Side-chain changes in a minibinder against Snapin

The site on the SNARE-associated protein Snapin poses a problem of mixed chemistry: its long helices carry leucines, valines and isoleucines interspersed with charged residues, many of them arginines. A binder has to cover the greasy surface without burying those charges unpaired. The starting design is a 94-residue minibinder with two helices. Nothing here was measured; all structures and effects come from computational prediction.

Target sequence: MSLPIRCKMAVPVSPGRDVFAEGLLELLKPAVQQLDCHVHAVRESQVDLREHIDNLASELCKINEDQKVALDLDPYVKKLLNARRRVVLVNNILQNAQERLRRLNHSVAKETARRRAMLESGAHHSPTSPNK

Starting binder: MSEEEESEARELRRLLRELLRKAKENKRLFGELIGGFKKLGALFDAFESALDDEDDDDDDEEDRFEREQVAKDRRALFGTDFKQLREVFEEFVE

Predicted complex (target, then binder):
Amino acid sequence: MSLPIRCKMAVPVSPGRDVFAEGLLELLKPAVQQLDCHVHAVRESQVDLREHIDNLASELCKINEDQKVALDLDPYVKKLLNARRRVVLVNNILQNAQERLRRLNHSVAKETARRRAMLESGAHHSPTSPNK
Amino acid sequence: MSEEEESEARELRRLLRELLRKAKENKRLFGELIGGFKKLGALFDAFESALDDEDDDDDDEEDRFEREQVAKDRRALFGTDFKQLREVFEEFVE
Repeated sequence: MSLPIRCKMAVPVSPGRDVFAEGLLELLKPAVQQLDCHVHAVRESQVDLREHIDNLASELCKINEDQKVALDLDPYVKKLLNARRRVVLVNNILQNAQERLRRLNHSVAKETARRRAMLESGAHHSPTSPNK
Repeated sequence: MSEEEESEARELRRLLRELLRKAKENKRLFGELIGGFKKLGALFDAFESALDDEDDDDDDEEDRFEREQVAKDRRALFGTDFKQLREVFEEFVE
């Protein structure tokens, strides 16, 4: 009863560590999804911001061409163009991050399913995972 | 003449006010994004520490390759992408 087999795949699973690791994994998946949602929200806001920048810059250029409000607007147009460039840069960085997050989300979901299957196999009592 | 200029000035102030509102919302969302990066990084660090002792029987090359890919994505995300985003965020506050 005590030491049947040492070199078997005894799965000397420390219950506390397995539960702790699975608990962390359960927190990881929503955290990856939440970060992905934040990336998406920021990307949408960046597109919206770029459109508003373009609208304002166009209006400033029209006023400047009409000679009614001369040189006072040039520093503002330069600031808007610089802001637009930074918006484009951020969007490119976020696109890369979003791709990596999608891969991480997939990997976390796969690891979660793998660990759940291992626990069910050890229990010998789970025929199939119900979809509820 | 002066009414037309006053109307255009009001429209310009409206566009500027709207742009500033959108920029403020963008900054708020960016801050939430930075917080999400910090939370995820802490969870990955804790998870990796908990798993170091359990990965002794890795005869499955597919699982090892997948873990290496996840580690690469994690390092790139928190090393390069997060650093670039923080730098942009600090300049965005100008």

Each mutant is built on the best design so far and compared with it. Mutations are always in the binder, and Snapin's residues are marked as the target's.

Mutant 1. For F30->M, A50->I and F92->W, the predicted binding outlook is positive. I50 gives up alanine's backbone hydrogen bond to target R17 but extends its packing from target F20 to A21 and L24. W92 keeps target L49 and adds A83, while M30 covers target V42 and V90 as phenylalanine did. Wider nonpolar coverage is a plausible cause, though no mutation is isolated. All three are carried forward.

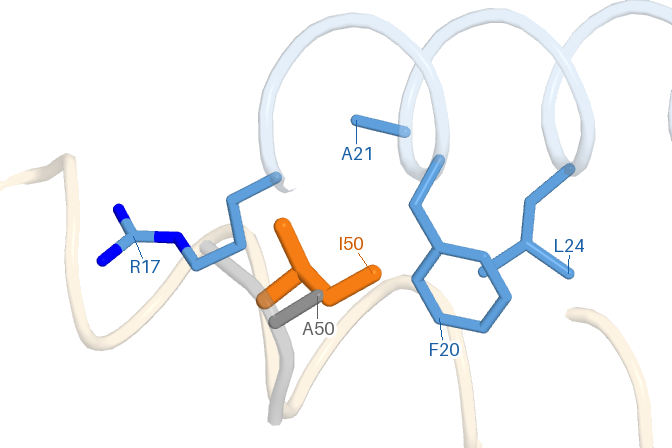
A50->I beside target R17, F20, A21 and L24, with the old side chain gray, the new one orange and target residues blue. These views use one predicted model apiece and draw its polar contacts as dashes; the discussion ignores those that don't recur across predictions.

Mutant 2. With L40->F, A46->L, Q69->D and L77->Y, predicted affinity sinks far below that of the best design so far. The binder shifts on its target. Leucine at 77 lay against target A97, R100 and L101, whereas tyrosine finds no stable partner. F40 adds target L28, but binder F44 loses it. The rings may be too bulky for these closely fitted positions. The mutations are dropped.

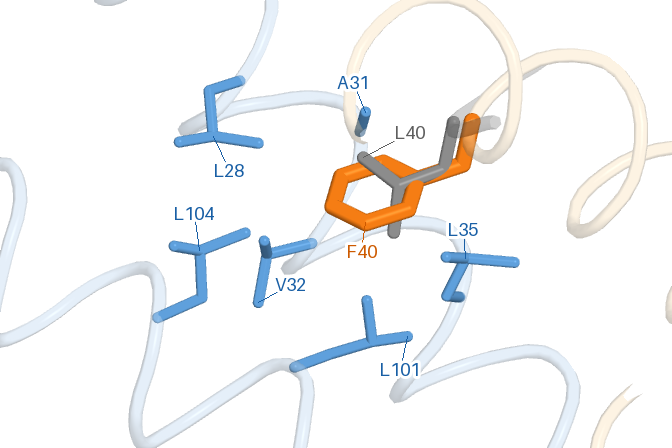
L40->F among target L28, A31, V32 and L35.

Mutant 3. Given M30->R, F44->I, E54->Q and L85->M, affinity is expected to stay put. R30 and I44 only graze the target, while M85 preserves leucine's packing on target I93 and L94. Q54 loses a salt bridge to target R115 but also escapes the like charge of target D18, changes that may cancel. None is kept.

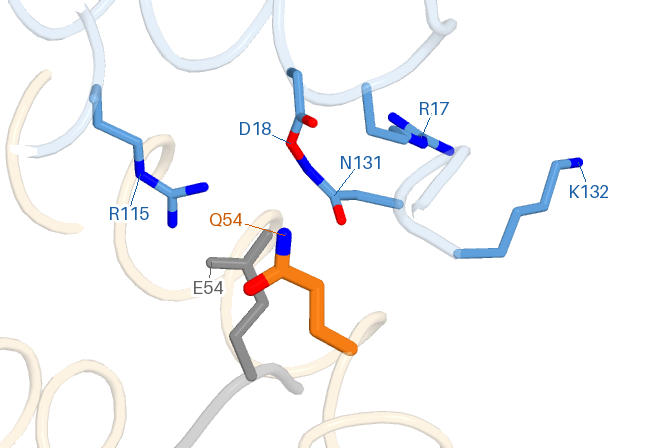
E54->Q near target R17, D18 and R115.

Mutant 4. The L12->Y, L51->R variant is predicted to bind about as strongly as the best design so far. Y12 retains target L56 and L60 and trades E59 for I63, so this position seems to have room for a ring. Position 51 hardly reaches target R115 with either side chain. The design is left unchanged.

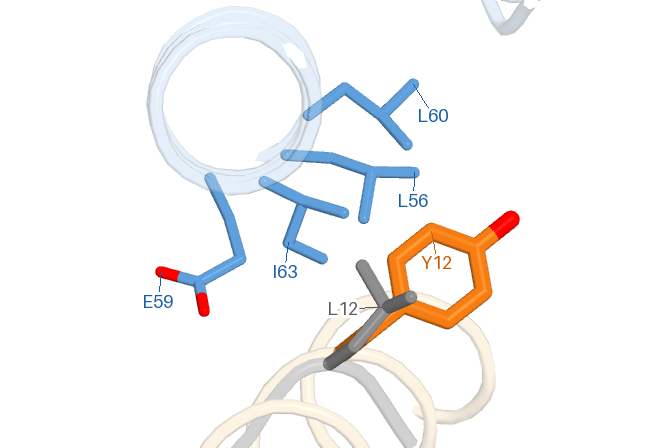
L12->Y with target L56, E59, L60 and I63.

Mutant 5. After L16->A, A23->S, L29->K and V70->A, the binder is predicted to bind more tightly. K29 rests on target A41 as leucine did, presumably through its hydrocarbon stem, and positions 16 and 23 remain marginal. A70 withdraws from target L104, which binder R74 picks up and binder F44 loses. These contacts do not explain the gain. All four mutations are carried forward.

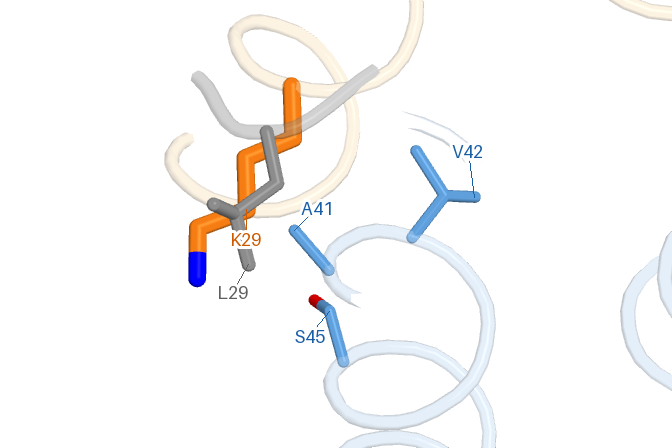
L29->K beside target A41, V42 and S45.

Mutant 6. Against the target, F47->E, E54->L and L77->M make for a worse predicted binder. E47 loses target L25 and places a carboxylate against target L24 and L28, where shedding its water is probably costly. M77 keeps target R100 and L101 but releases A97 and L104. L54 replaces the salt bridge to target R115 with simple packing. Any of these could contribute, and none is retained.

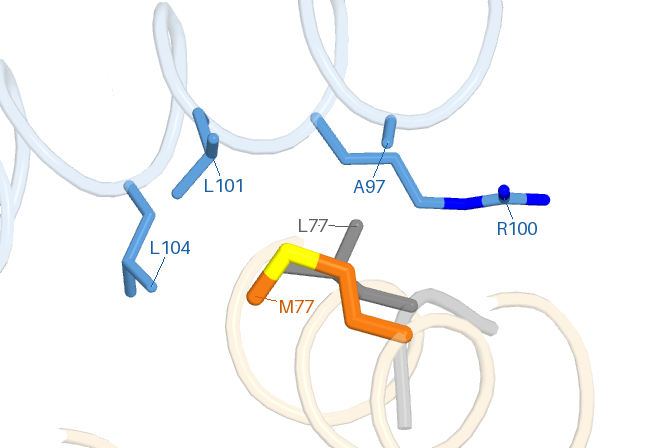
L77->M with target A97, R100, L101 and L104.

Mutant 7. For V93->D and E94->I, the computed binding outlook is positive. Neither terminal residue had a lasting contact before. Now I94 packs against target A83, and D93 brushes target R86. The nonpolar terminus may help anchor the tail, although binder L33 and F44 also gain packing farther away. Both mutations are carried forward.

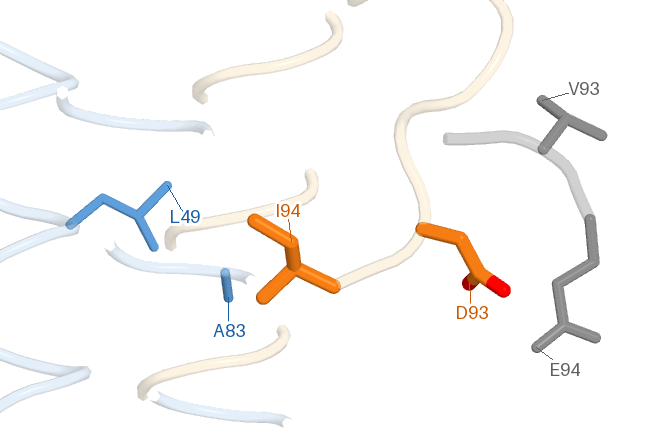
E94->I and V93->D near target L49 and A83, with the old binder laid onto the new pose.

Mutant 8. The modelled affinity of the D53->E, E66->M variant stays about level. Position 53 loses its salt bridge to target R17, and position 66 its bridge to target K110. Such pairs may contribute little because water competes for both partners. Neither mutation is adopted.

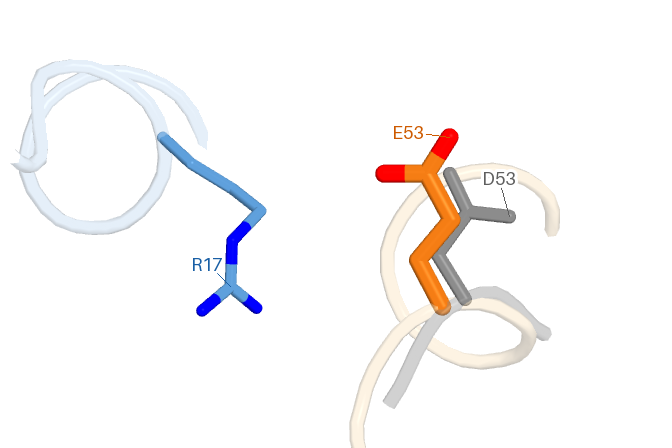
D53->E beside target R17.

Mutant 9. With M30->V, A46->M, R74->F and I94->V, affinity is predicted to decrease. V94 no longer reaches target A83, while positions 30 and 46 keep their partners. F74 adds target L28 to L104, but binder F44 loses L28 and binder L40 loses target L35. As in mutant 2, a new ring may be displacing existing packing. The set is discarded.

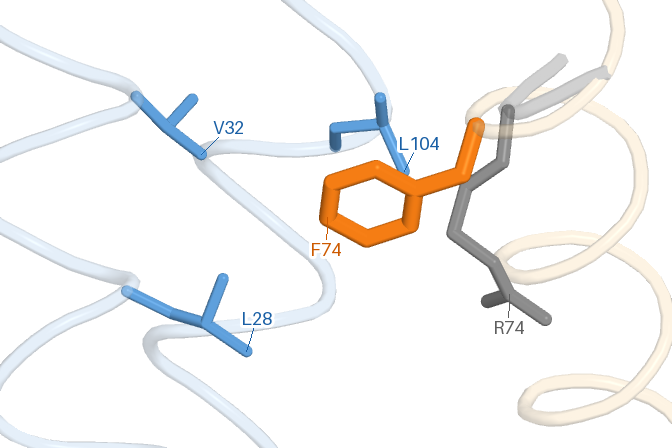
R74->F with target L28, V32 and L104.

Mutant 10. The variant carrying L15->A, L19->F, E25->Q and Q84->L is expected to bind about as well as the best design so far. F19 leaves target H52, keeps I53 and spreads to L49, L56, L80 and A83, whereas A15 loses target E59. Positions 25 and 84 keep their partners. The larger and smaller side chains may offset each other, and nothing is carried forward.

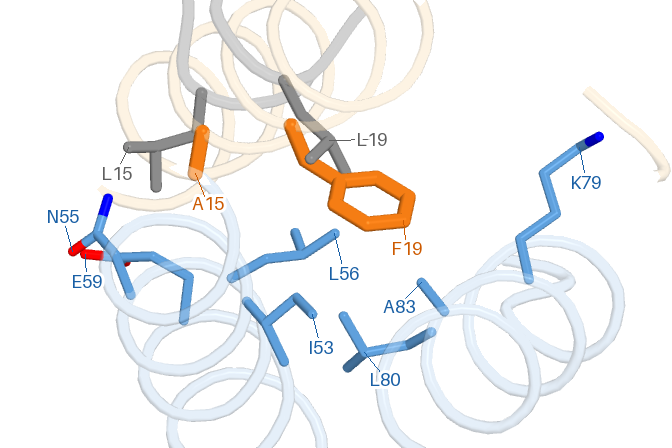
L19->F and L15->A among target I53, L56, E59, L80 and A83.

Mutant 11. After D53->S and D81->H, the binder is predicted to bind much as before. Salt bridges to target R17 and R100 become hydrogen bonds, and H81 also lies against target I93 and A97. Binder D73 takes over the pairing with target R100, which may make the charge at 81 dispensable. The mutations are not kept.

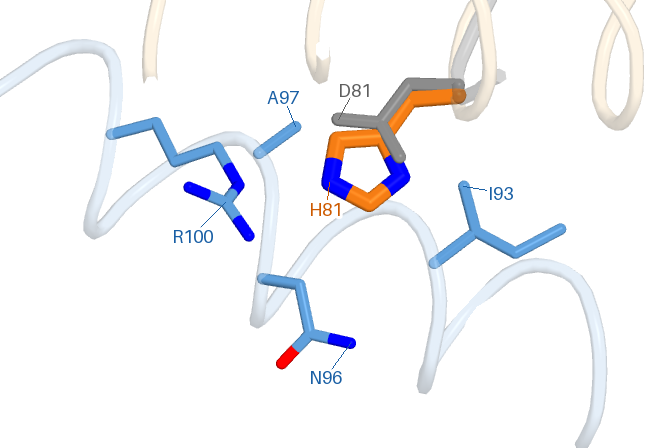
D81->H with target I93, N96, A97 and R100.

Mutant 12. F37->M, F47->L and D81->N leave the binder essentially unchanged in predicted strength. M37 still meets target L35, and N81 hydrogen-bonds to target R100 in place of the salt bridge. L47 loses target E111 but holds L24, L25 and L28, suggesting that this leucine patch needs a hydrophobic partner, though not necessarily an aromatic one. The best design so far stands.

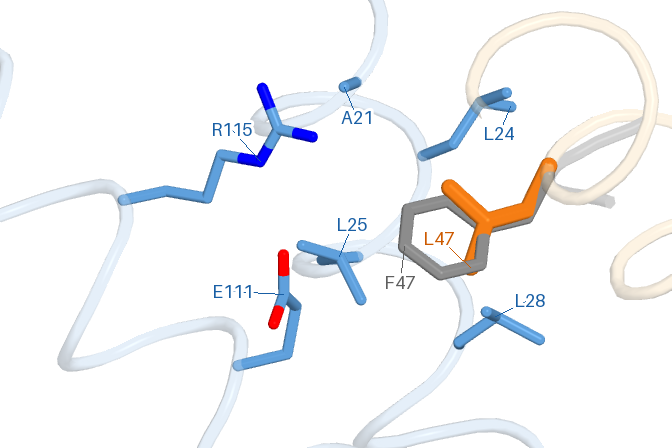
F47->L with target L24, L25, L28 and E111.

Mutant 13. For Q69->E, D81->N, Q84->K and V88->E, the modelled binding outlook is positive. E88 forms a salt bridge with target R86 while preserving valine's packing on target V90. N81 turns from target R100 to touch I93 and hydrogen-bond to N96, and binder D73 pairs with target R100. K84 stays on target I93, and E69 remains free. Since D81->N also appeared in the neutral mutant 12, the new pair at 88 is an attractive but unisolated explanation. All four are carried forward.

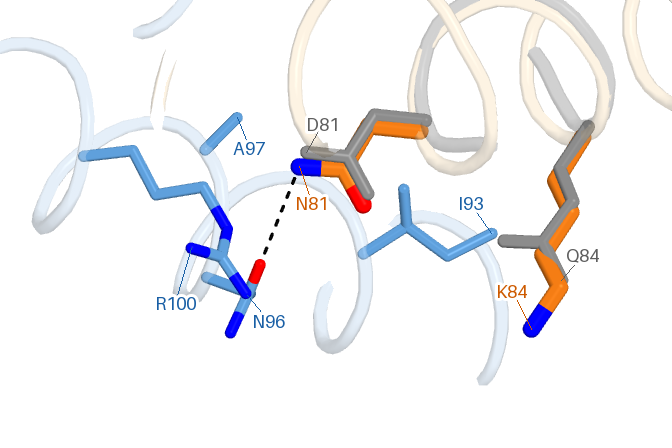
D81->N and Q84->K with target I93, N96, A97 and R100.

Mutant 14. With F37->K, F47->P, A70->V and L85->E, computed affinity falls far below that of the best design so far. No reliable complex is predicted, so the new contacts are unknown. Previously F37 covered target L35, F47 the target's leucine patch, and L85 target I93 and L94. Charges at hydrophobic positions and a helix-breaking proline are all plausible causes. The mutations are dropped.

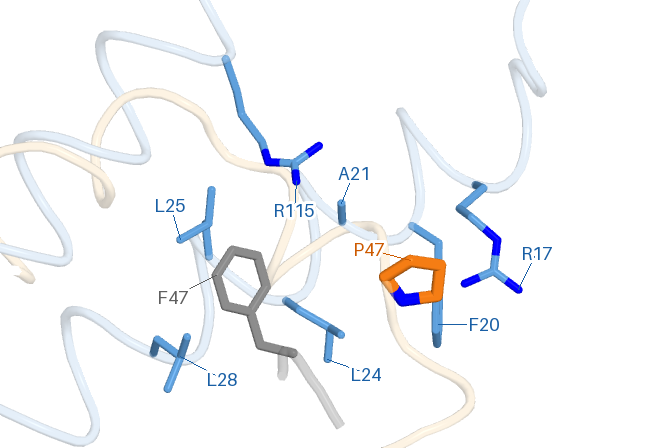
F47->P near target L24, L25 and L28, with the variant laid onto the earlier design's pose.

Mutant 15. Given G36->A, A46->L and F47->L, affinity is expected to hold steady. A36 settles against target L35 and H38, which glycine only skimmed. L46 meets target L24 as alanine did, and L47 again holds the leucine patch. The tolerance of A46->L here makes it an unlikely cause of the loss in mutant 2. None is adopted.

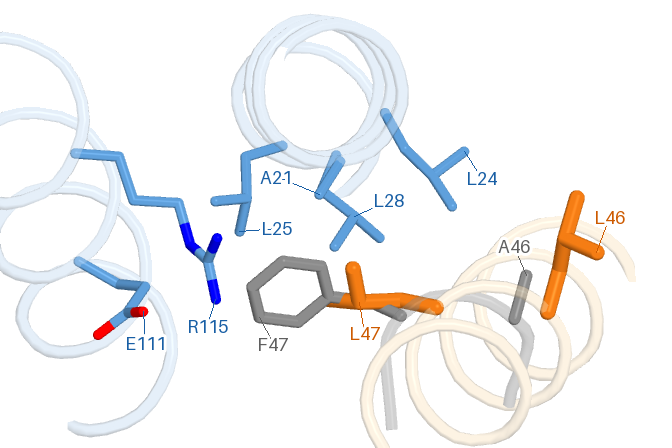
F47->L and A46->L with target A21, L24, L25 and L28.

Mutant 16. The L15->F, A46->I, L77->M, L85->A variant is predicted to bind much less strongly than the best design so far. F15 keeps leucine's partners, and I46 adds target F20. However, M77 again releases target A97, and A85 loses target L94 and scarcely reaches I93. Thinner packing along the binder's second helix is the likeliest cause. The set is discarded.

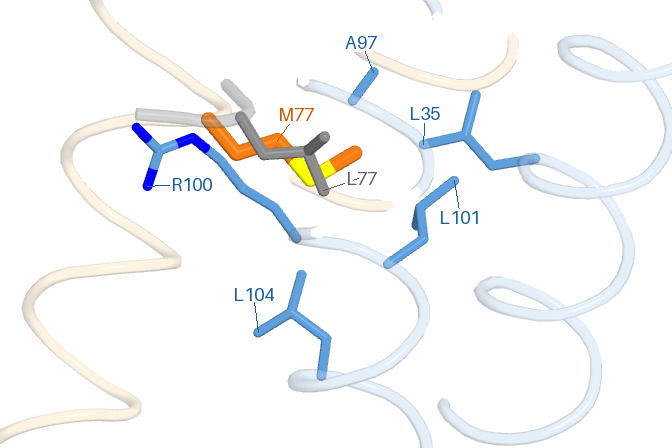
L77->M beside target A97, R100, L101 and L104.

The best design overall is mutant 13, which accumulates the mutations of mutants 1, 5, 7 and 13. Its interface is modelled with confidence, and its predicted binding is far better than that of the starting design.

Final binder: MSEEEESEARELRRLARELLRKSKENKRKMGELIGGFKKLGALFDAFESILDDEDDDDDDEEDRFEREEAAKDRRALFGTNFKKLREEFEEWDI

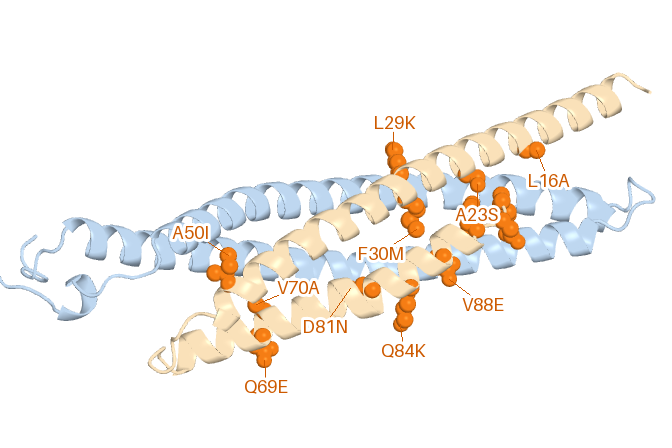
The final complex, with the target pale blue, the binder pale orange and side chains that differ from the start as orange spheres.

The predictions favor a continuous hydrophobic stripe along the binder's first helix: L12, L15, L19, M30, L33, F37, L40, L43, F44, F47 and I50. Position 47 accepts phenylalanine or leucine against target L24, L25 and L28. On the second helix, they favor leucine at 77, against target A97, R100 and L101, and leucine or methionine at 85, against target I93 and L94. Every replacement of L77 came with a predicted loss, though always alongside other mutations. At the tail, large nonpolar residues at 92 and 94 appear to suit the surface around target A83.

Along the margins, the predictions favor polar side chains that pair with the target while still packing, such as binder E88 at target R86 and binder D73 at target R100. The salt bridges from positions 53, 66 and 81 seem replaceable. The changes to avoid, on this evidence, are charges at 47 or 85, proline within a helix, shortening at 85 or 94, and rings at 40, 74 or 77 that may disturb packing already in place.